Recognition of a bacterial death domain-containing protein by a nanobody

Target, a death domain-containing protein from bacteria: MPAVVVANEWVETARLFGDPENVITDALRNYSIEQCQQRINQAVAQITGYKQQYHCDYKHFHRAIQIDESFLTQIEAQNPLWEEDTMEWEYWLEEQQVWLNRLGDILRR

Starting binder, a nanobody of 114 residues: QVQLVETGGGLVQPGGSLRLSCTASGFTFSDYAMTWYRQAPGKQRELVAVINDSGDTTNYTDSVRGRFTISRDNTKNMVYLQMNSLKPEDTAVYYCNVLNKKSWGQGTQVTVSS

Computed backbone of the complex, before any changes:
């Protein structure tokens, strides 16, 4: 199992606030939670943009472009790059889920 | 302007239950993941539970897993925390929040005591 060496100066700094191992672990946990939150927020912003642009959630959009020709015709008229948008929308949905899962793992520690 | 109003706190005996509610306004509620935090006296505020925008994904800290349930109603702009099997360690002020915002409401006090 890999280990990370922490300089003595930081161990002594941590000792000011409690047991150094616990202080360092808590700081890393909090930092990691914040980093996950930032990435989830980025994904949410992108997903929200697509919901507004296409006036529906992805589940509805994905099904409608496969089975509703008048919907597809309307989408093609609105945005000729809809296929690229579909790929990006799906990417951000997956990205959101990945970071939610990672946040969940951190919260369990 | 984001506004978050927490309600439902109170005094309860160990083993009891409470249901917290949060009314959210000033943003498109259904687009955002929502959270519950708590802050015990003399402690730092900690993240307790997360629910994604649709409500399909929830996550909890280990200390509350199996006892607390986060849920949401996007038609009412509400998020909830059902707290069962309450312990004295759960005593804190509870806050809801939007995952991507740093605005805090007043919170709601939960006290678990004999």
């Amino acid at each position: 199992m890999p280990a990370v060496v922490v300089a003595n100066e930081w161990v002594e700094t941590a000792r000011l606030f409690g047991d150094p191992e616990n202080v360092i672990t808590d700081a890393l946990r909090n930092y990691s939670i914040e980093q996950c939150q930032q990435r989830i927020n980025q994904a949410v912003a992108q997903i929200t943009g697509y919901k507004q642009q296409y006036h529906c959630d992805y589940k509805h959009f994905h099904r409608a472009i496969q089975i509703d020709e008048s919907f597809l015709t309307q989408i093609e008229a609105q945005n000729p790059l809809w296929e690229e948008d579909t790929m990006e929308w799906e990417y951000w949905l997956e990205e959101q889920q990945v970071w939610l899962n990672r946040l969940g793992d951190i919260l369990r520690r | 302007q984001v506004q978050l109003v927490e309600t439902g706190g109170g005094l309860v005996q160990p083993g009891g239950s409470l249901r917290l509610s949060c009314t959210a306004s000033g943003f498109t509620f259904s687009d955002y993941a929502m959270t519950w935090y708590r802050q015990a006296p003399g402690k730092q505020r900690e993240l307790v539970a997360v629910i994604n925008d649709s409500g399909d994904t929830t996550n909890y800290t280990d200390s509350v897993r199996g006892r607390f349930t986060i849920s949401r109603d996007n038609t009412k702009n509400m998020v909830y925390l059902q707290m069962n099997s309450l312990k004295p360690e759960d005593t804190a002020v509870y806050y809801c929040n939007v995952l991507n915002k740093k605005s805090w409401g007043q919170g709601t006090q939960v006290t678990v005591s004999s």

The site lay on helices of the target, spanning Arg29 to Lys51 and Gln96 to Arg108. It mixed hydrophobic side chains, such as Ile40, Val44 and Leu100, with polar and charged ones. The nanobody met it with all three CDR loops and part of its framework.

All structures and outcomes here were computed predictions, and none was measured. Numbering is sequential along each chain rather than by an antibody scheme. Mutated residues always belong to the binder, and the partners they touch belong to the target. Each candidate was made from, and compared with, the best design up to that point, called the working design.

1. The first candidate combined Asn52 to Ser in CDR2 with Leu99 to Val in CDR3. Asn52 had grazed Gln96, Gln97 and Leu100, while Leu99 had packed against Gln37 and Ile40 and made a backbone hydrogen bond to Asn41. This was a far better predicted binder and became the working design. Ser52 only brushed Leu100. Val99 kept the packing without the hydrogen bond, and the binder's Asn100 gained contacts with Gln37 and Gln38. The shorter side chain may have let CDR3 settle closer, though neither mutation was tested alone.

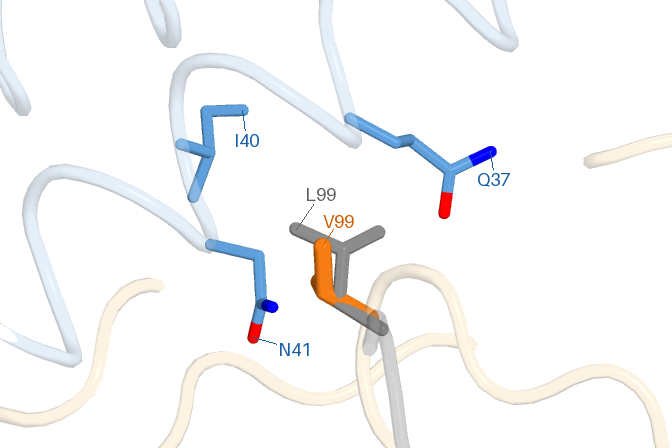
Leu99 to Val near target Gln37, Ile40 and Asn41, with the old side chain gray, the new one orange and target residues blue. The close-ups each come from a single predicted structure, whose polar contacts are dashed; the text counts only contacts that most of the models share.

2. Asn59 to Tyr replaced a CDR2 residue that hydrogen-bonded to the backbone of Leu100 and lay against Gly104. The candidate ranked far lower, and no reliable pose emerged. Glycine lets a partner come very close to a helix, and a space that suited a small amide probably could not hold an aromatic ring.

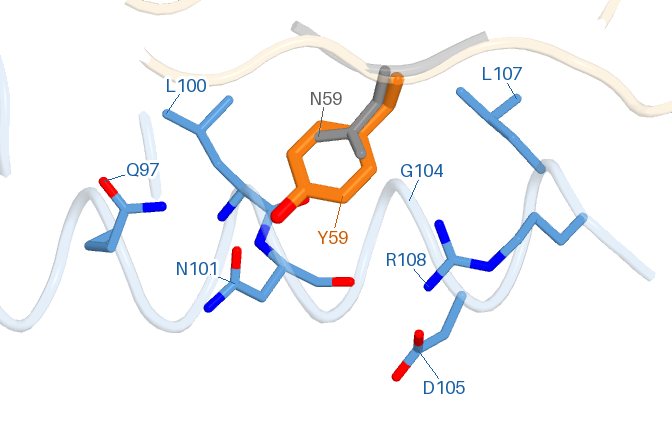
Asn59 to Tyr beside target Leu100, Asn101 and Gly104.

3. Asn100 to Asp put a charge on a CDR3 residue that touched Gln37, Gln38 and Asn41, with a backbone hydrogen bond to Gln37. It proved a poorer predicted binder. Asp100 kept only a faint contact with Asn41, and the binder's Asp31 stopped packing against Thr48. In this setting the carboxylate apparently did not hold the loop against the helix.

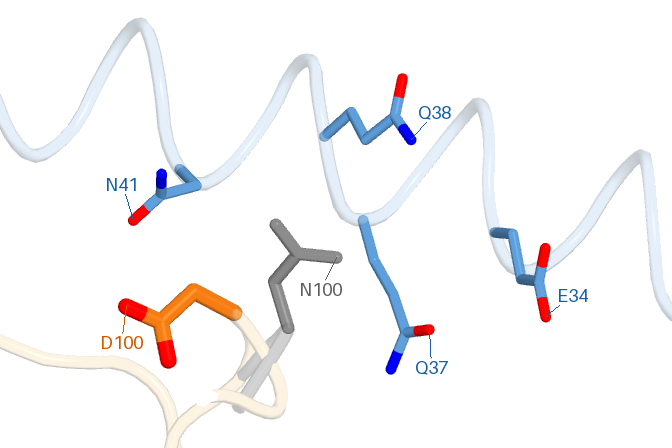
Asn100 to Asp near target Glu34, Gln37, Gln38 and Asn41.

4. Ser30 to Tyr in CDR1 came with Val99 to Arg. Ser30 had just reached Lys51, and Val99 had rested on Gln37 and Ile40. The pair ranked far lower and could not be placed with confidence. A long, charged arginine seemed ill suited to packing on Ile40, but the tyrosine may have contributed.

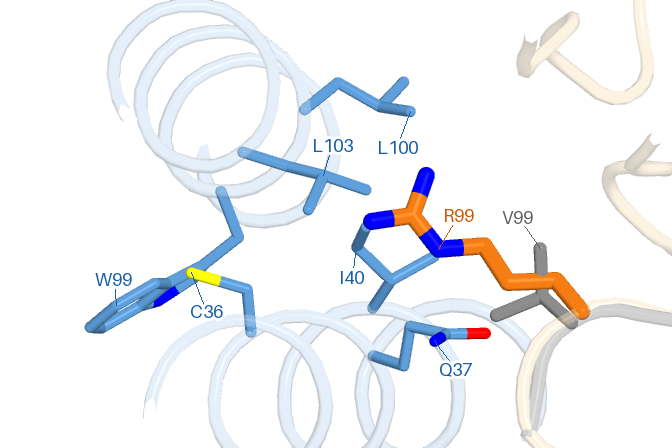
Val99 to Arg, laid onto the earlier design's pose, near target Gln37, Ile40 and Leu100.

5. Three mutations came together: Ser30 to Asp, Tyr32 to Phe and Asp53 to Met. Ser30 had grazed Lys51, Tyr32 had packed against Val44, and Asp53 had formed a salt bridge with Lys51. A better predicted binder resulted, and it became the working design. Asp30 now made a salt bridge and a backbone hydrogen bond to Lys51, while Phe32 only skimmed Val44. Met53 lay across Val44, Ile47 and Gln96, with a backbone hydrogen bond to the last. Elsewhere, the binder's Val50 gained packing on Leu100. The set plausibly covered a hydrophobic patch while keeping Lys51 paired.

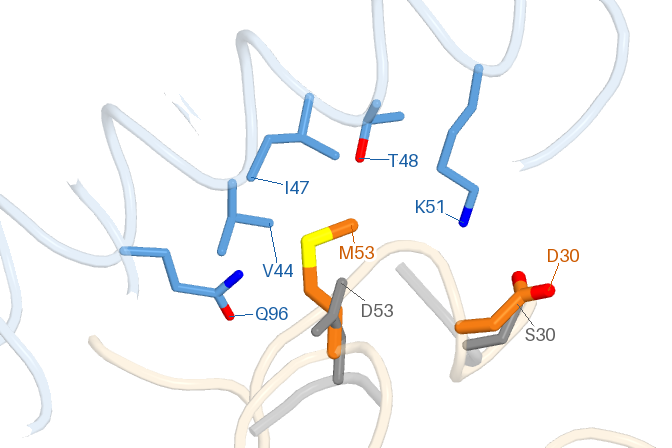
Asp53 to Met and Ser30 to Asp near target Val44, Ile47, Lys51 and Gln96.

6. Met53 to Phe and Thr57 to Ile both altered CDR2. Met53 had covered Val44, Ile47 and Gln96, and Thr57 had packed against Gln97 and Leu100, hydrogen-bonding to Gln97. This was a much poorer predicted binder, without a dependable pose. A rigid ring may not fit where methionine can bend, although the larger residue at 57 could also have interfered.

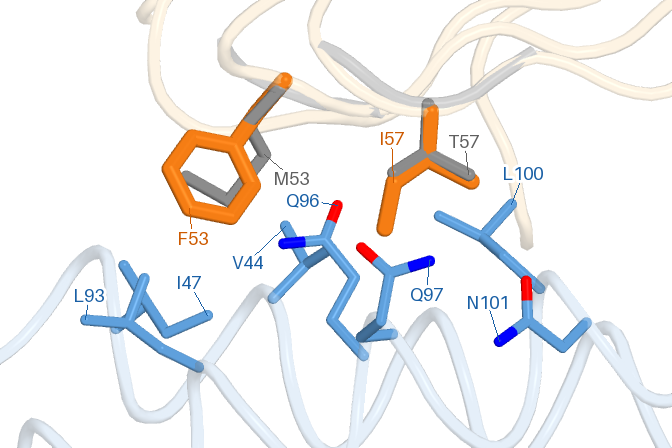
Met53 to Phe and Thr57 to Ile, laid onto the earlier design's pose, near target Val44, Ile47, Gln96 and Gln97.

7. This candidate carried Val50 to Phe, Asn59 to Met and Val99 to Gln. Val50 had packed against Leu100 and Leu103, Asn59 had bonded to the Leu100 backbone, and Val99 had met Gln37 and Ile40. It ranked far below the working design, and its position on the target was uncertain. All three side chains had grown at close contacts, so crowding was a likely cause.

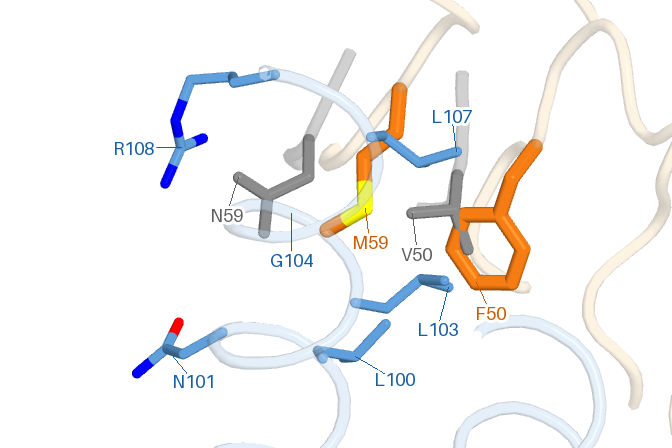
Asn59 to Met and Val50 to Phe near target Leu100, Leu103 and Gly104.

8. Asp31 to Ala and Ala33 to Asn in CDR1 were joined by Lys102 to His in CDR3. Asp31 had held Thr48 and formed a salt bridge with Lys51. Ala33 had lightly touched Ile40, Val44 and Gln96, and Lys102 had grazed Glu34. The result was a far poorer predicted binder with no settled pose. Losing the salt bridge, or putting a polar amide by two hydrophobic residues, could each have been responsible.

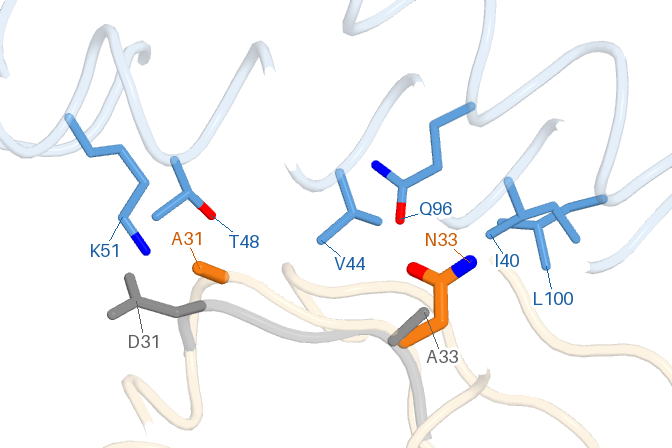
Asp31 to Ala and Ala33 to Asn, laid onto the earlier design's pose, near target Ile40, Val44, Thr48 and Lys51.

9. Asp30 to Glu and Lys102 to Arg both preserved charge. Asp30 had engaged Lys51 through a salt bridge and a backbone hydrogen bond, whereas Lys102 had scarcely reached Glu34. The candidate ranked much lower. Arg102 gained a salt bridge with Glu34, but Glu30 all but lost Lys51. The extra methylene may have misplaced the carboxylate, and the new ion pair evidently did not compensate.

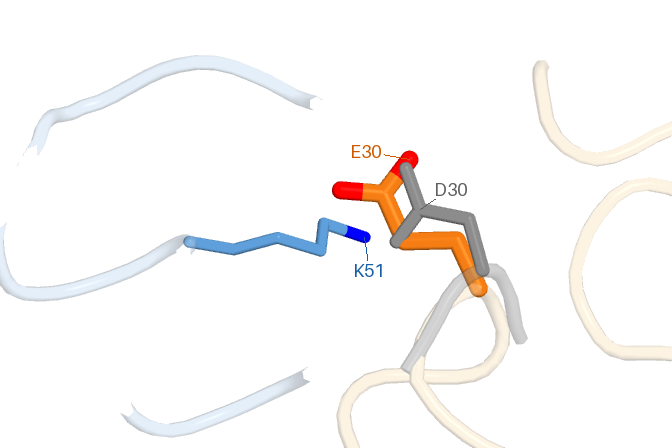
Asp30 to Glu beside target Lys51.

10. Phe32 to Tyr restored a hydroxyl to a ring that only skimmed Val44. The ranking fell sharply. Tyr32 made the same faint contact, so the contacts did not explain the result.

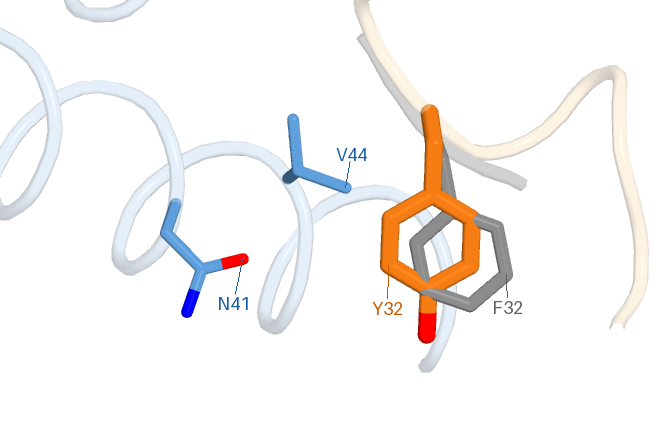
Phe32 to Tyr near target Asn41 and Val44.

11. Phe32 to Val was paired with Met53 to Asp. Phe32 had brushed Val44, and Met53 had packed against Val44, Ile47 and Gln96. This candidate was a poorer predicted binder. Val32 still brushed Val44, but Asp53 offered only a hydrogen bond to Gln96, and the binder's Asp30 lost its salt bridge to Lys51. Uncovering the hydrophobic patch probably accounted for part of the decline.

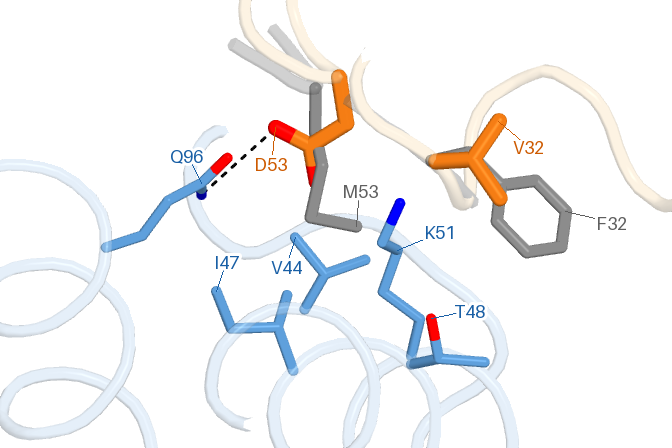
Met53 to Asp and Phe32 to Val near target Val44, Ile47, Lys51 and Gln96.

12. Thr57 to Asn, Asn59 to Leu and Val99 to Ala were made together. Thr57 had hydrogen-bonded to Gln97, Asn59 to the Leu100 backbone, and Val99 had packed against Gln37 and Ile40. The candidate ranked far lower and found no convincing pose. Like tyrosine and methionine, leucine could not reproduce the amide's hydrogen bond at 59, though lost packing at 99 or the change at 57 may also have mattered.

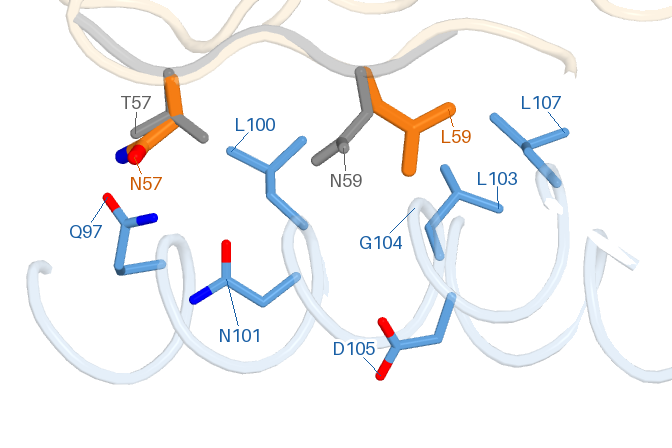
Asn59 to Leu and Thr57 to Asn, laid onto the earlier design's pose, near target Gln97, Leu100 and Gly104.

13. Asp30 to Leu, Asp31 to Asn and Met53 to Tyr changed both acids paired with Lys51 and the residue covering Val44 and Ile47. A far poorer predicted binder emerged, with no trustworthy placement. Removing both countercharges was a plausible cause, as was another aromatic ring at 53.

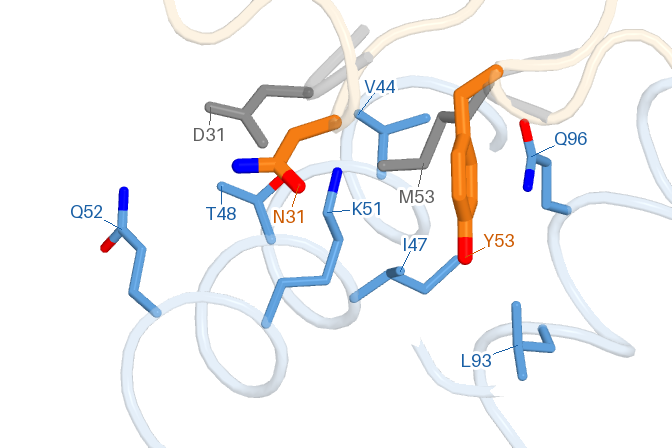
Met53 to Tyr and Asp31 to Asn, laid onto the earlier design's pose, near target Val44, Ile47, Thr48 and Lys51.

14. Ala33 to Val enlarged a residue in light contact with Ile40, Val44 and Gln96. The candidate ranked higher and became the working design. Val33 packed against all three, and the binder's Val99 gained a contact with Asn41. The two added methyl groups probably filled a largely hydrophobic gap between the target's helices.

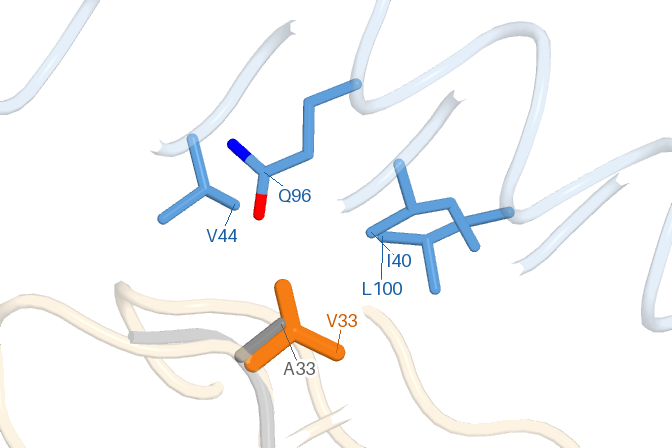
Ala33 to Val near target Ile40, Val44, Gln96 and Leu100.

15. Val99 to Ser and Asn100 to Leu altered neighbors in CDR3. Val99 had packed against Gln37, Ile40 and Asn41, and Asn100 against Gln37, Gln38 and Asn41. The pair made a poorer predicted binder. Ser99 hydrogen-bonded to Asn41 but left Ile40, Leu100 of the binder hardly reached Asn41, and the binder's Leu47 came away from Leu103. The new hydrogen bonds apparently did not repay the lost packing.

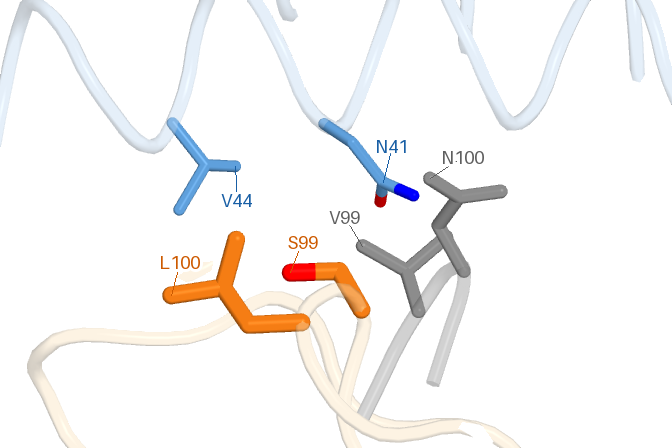
Asn100 to Leu and Val99 to Ser, with the old binder laid onto the new pose, near target Asn41 and Val44.

16. Asn100 to Asp was tried on the present working design, where Asn100 still touched Gln37, Gln38 and Asn41. The ranking was essentially unchanged, and the mutation was not kept. Unlike in candidate 3, Asp100 retained every contact, including the backbone hydrogen bond to Gln37. The mutations adopted since then may have steadied the interface enough to accept the charge.

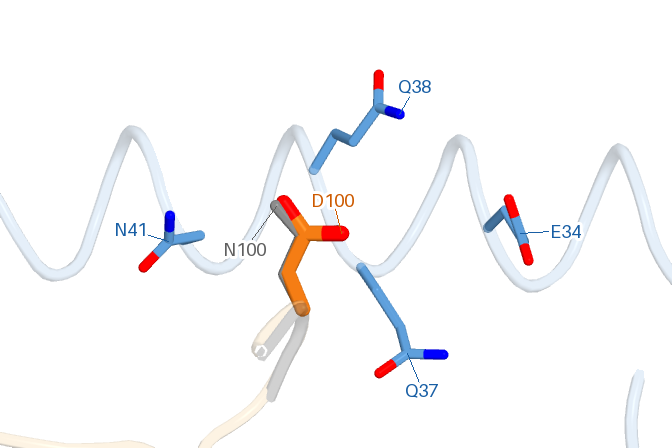
Asn100 to Asp beside target Glu34, Gln37, Gln38 and Asn41.

17. Phe32 to Tyr was also repeated, with Phe32 still at the edge of Val44. This candidate ranked about level with the working design, which stayed in place. Tyr32 again only grazed Val44. The sole sequence difference from candidate 10 was Val33, whose packing perhaps made its neighbor less critical.

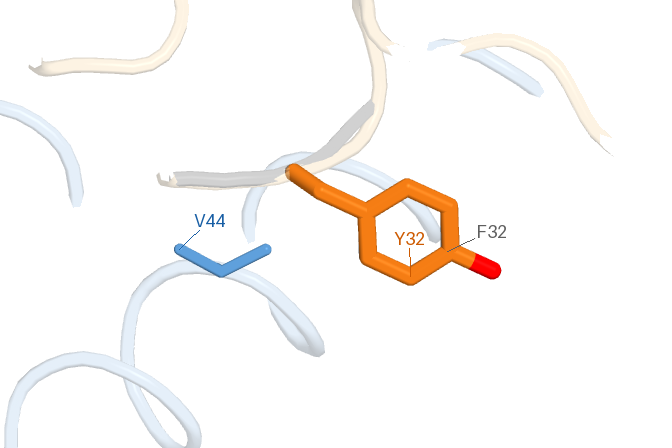
Phe32 to Tyr beside target Val44.

18. Val33 to Ala, Val99 to Leu and Asn100 to Asp were combined. Val33 had packed against Ile40, Val44 and Gln96, while Val99 and Asn100 together had covered Gln37, Gln38, Ile40 and Asn41. This was a much poorer predicted binder. Ala33 made no lasting contact, Leu99 kept only Gln37 and Ile40, and Asp100 merely brushed Asn41. The binder's Asp30 and Asp31 lost backbone hydrogen bonds, and its Val50 left Leu100. Since Asp100 alone had been tolerated, losing the two valines probably loosened the whole interface.

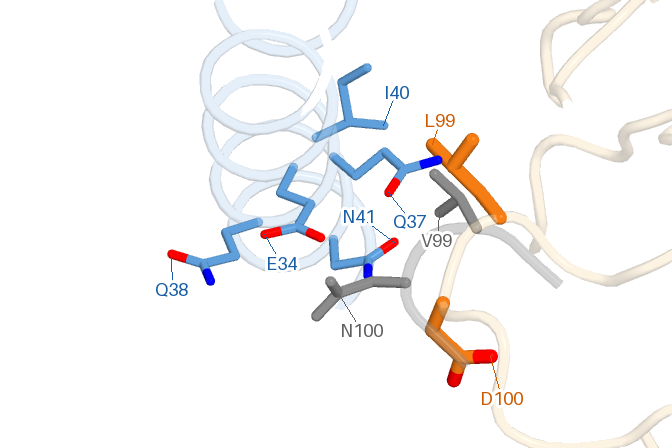
Val99 to Leu and Asn100 to Asp near target Gln37, Gln38, Ile40 and Asn41.

19. Thr57 to Val accompanied Asn100 to Asp and Lys101 to Asp. Thr57 had hydrogen-bonded to Gln97, Asn100 had lain along Gln37, Gln38 and Asn41, and Lys101 had lacked a regular partner. The candidate was a comparable predicted binder and was not adopted. Val57 packed against Gln97 and Leu100 without the hydrogen bond, Asp100 kept the existing contacts, and Asp101 remained free. Shape seemed to matter more than the hydroxyl at 57, as valine and threonine are nearly the same size.

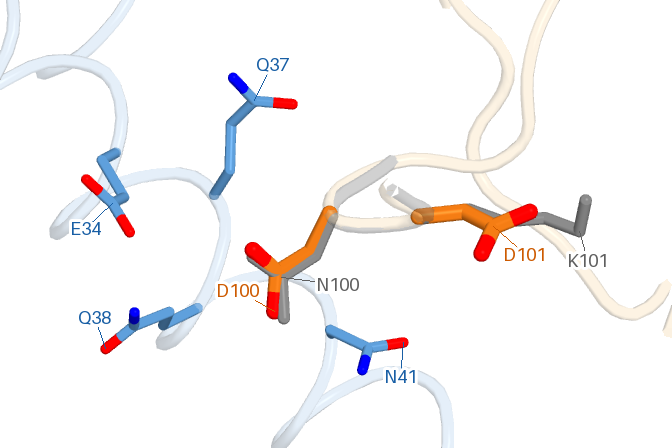
Asn100 to Asp and Lys101 to Asp near target Glu34, Gln37, Gln38 and Asn41.

The best design overall was candidate 14: QVQLVETGGGLVQPGGSLRLSCTASGFTFDDFVMTWYRQAPGKQRELVAVISMSGDTTNYTDSVRGRFTISRDNTKNMVYLQMNSLKPEDTAVYYCNVVNKKSWGQGTQVTVSS

It carried Ser30 to Asp, Tyr32 to Phe, Ala33 to Val, Asn52 to Ser, Asp53 to Met and Leu99 to Val. It ranked far above the starting nanobody, and its interface was predicted with confidence.

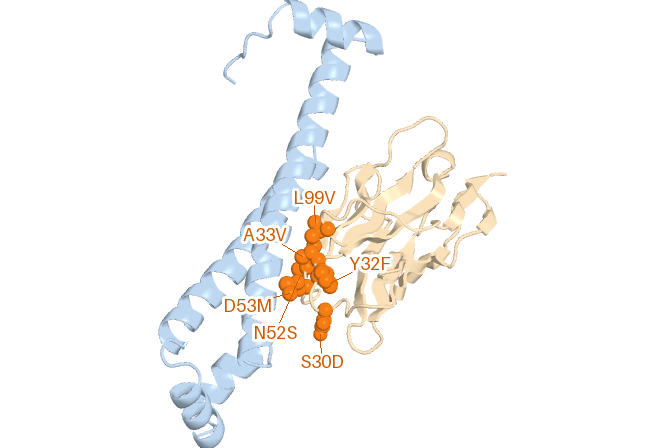
The final complex, with the target pale blue, the binder pale orange and side chains that differ from the start as orange spheres.

Against this target, the predictions favored modestly sized hydrophobic side chains over Ile40, Val44 and Ile47: valine at binder positions 33 and 99, and flexible methionine at 53. Only Val33 was shown to help on its own. They also favored aspartates at 30 and 31 facing target Lys51, with Asp31 supplying the salt bridge in the final model. Along the helix bearing target Leu100 and Gly104, the preferred binder residues were compact: Val50, threonine or valine at 57, and Asn59 with its hydrogen bond to the target backbone. The binder's framework residues Tyr37, Leu47 and Asp62 added contacts but were never varied.

The predictions disfavored a ring at 59 and, less certainly because other mutations came along, rings at 50 and 53, long or polar residues at 99, and replacement of the CDR1 aspartates. Tyr32 and Asp100 were tolerated in the binder only once the surrounding interface had improved. Extra salt bridges or hydrogen bonds brought no net gain when established contacts were lost alongside them.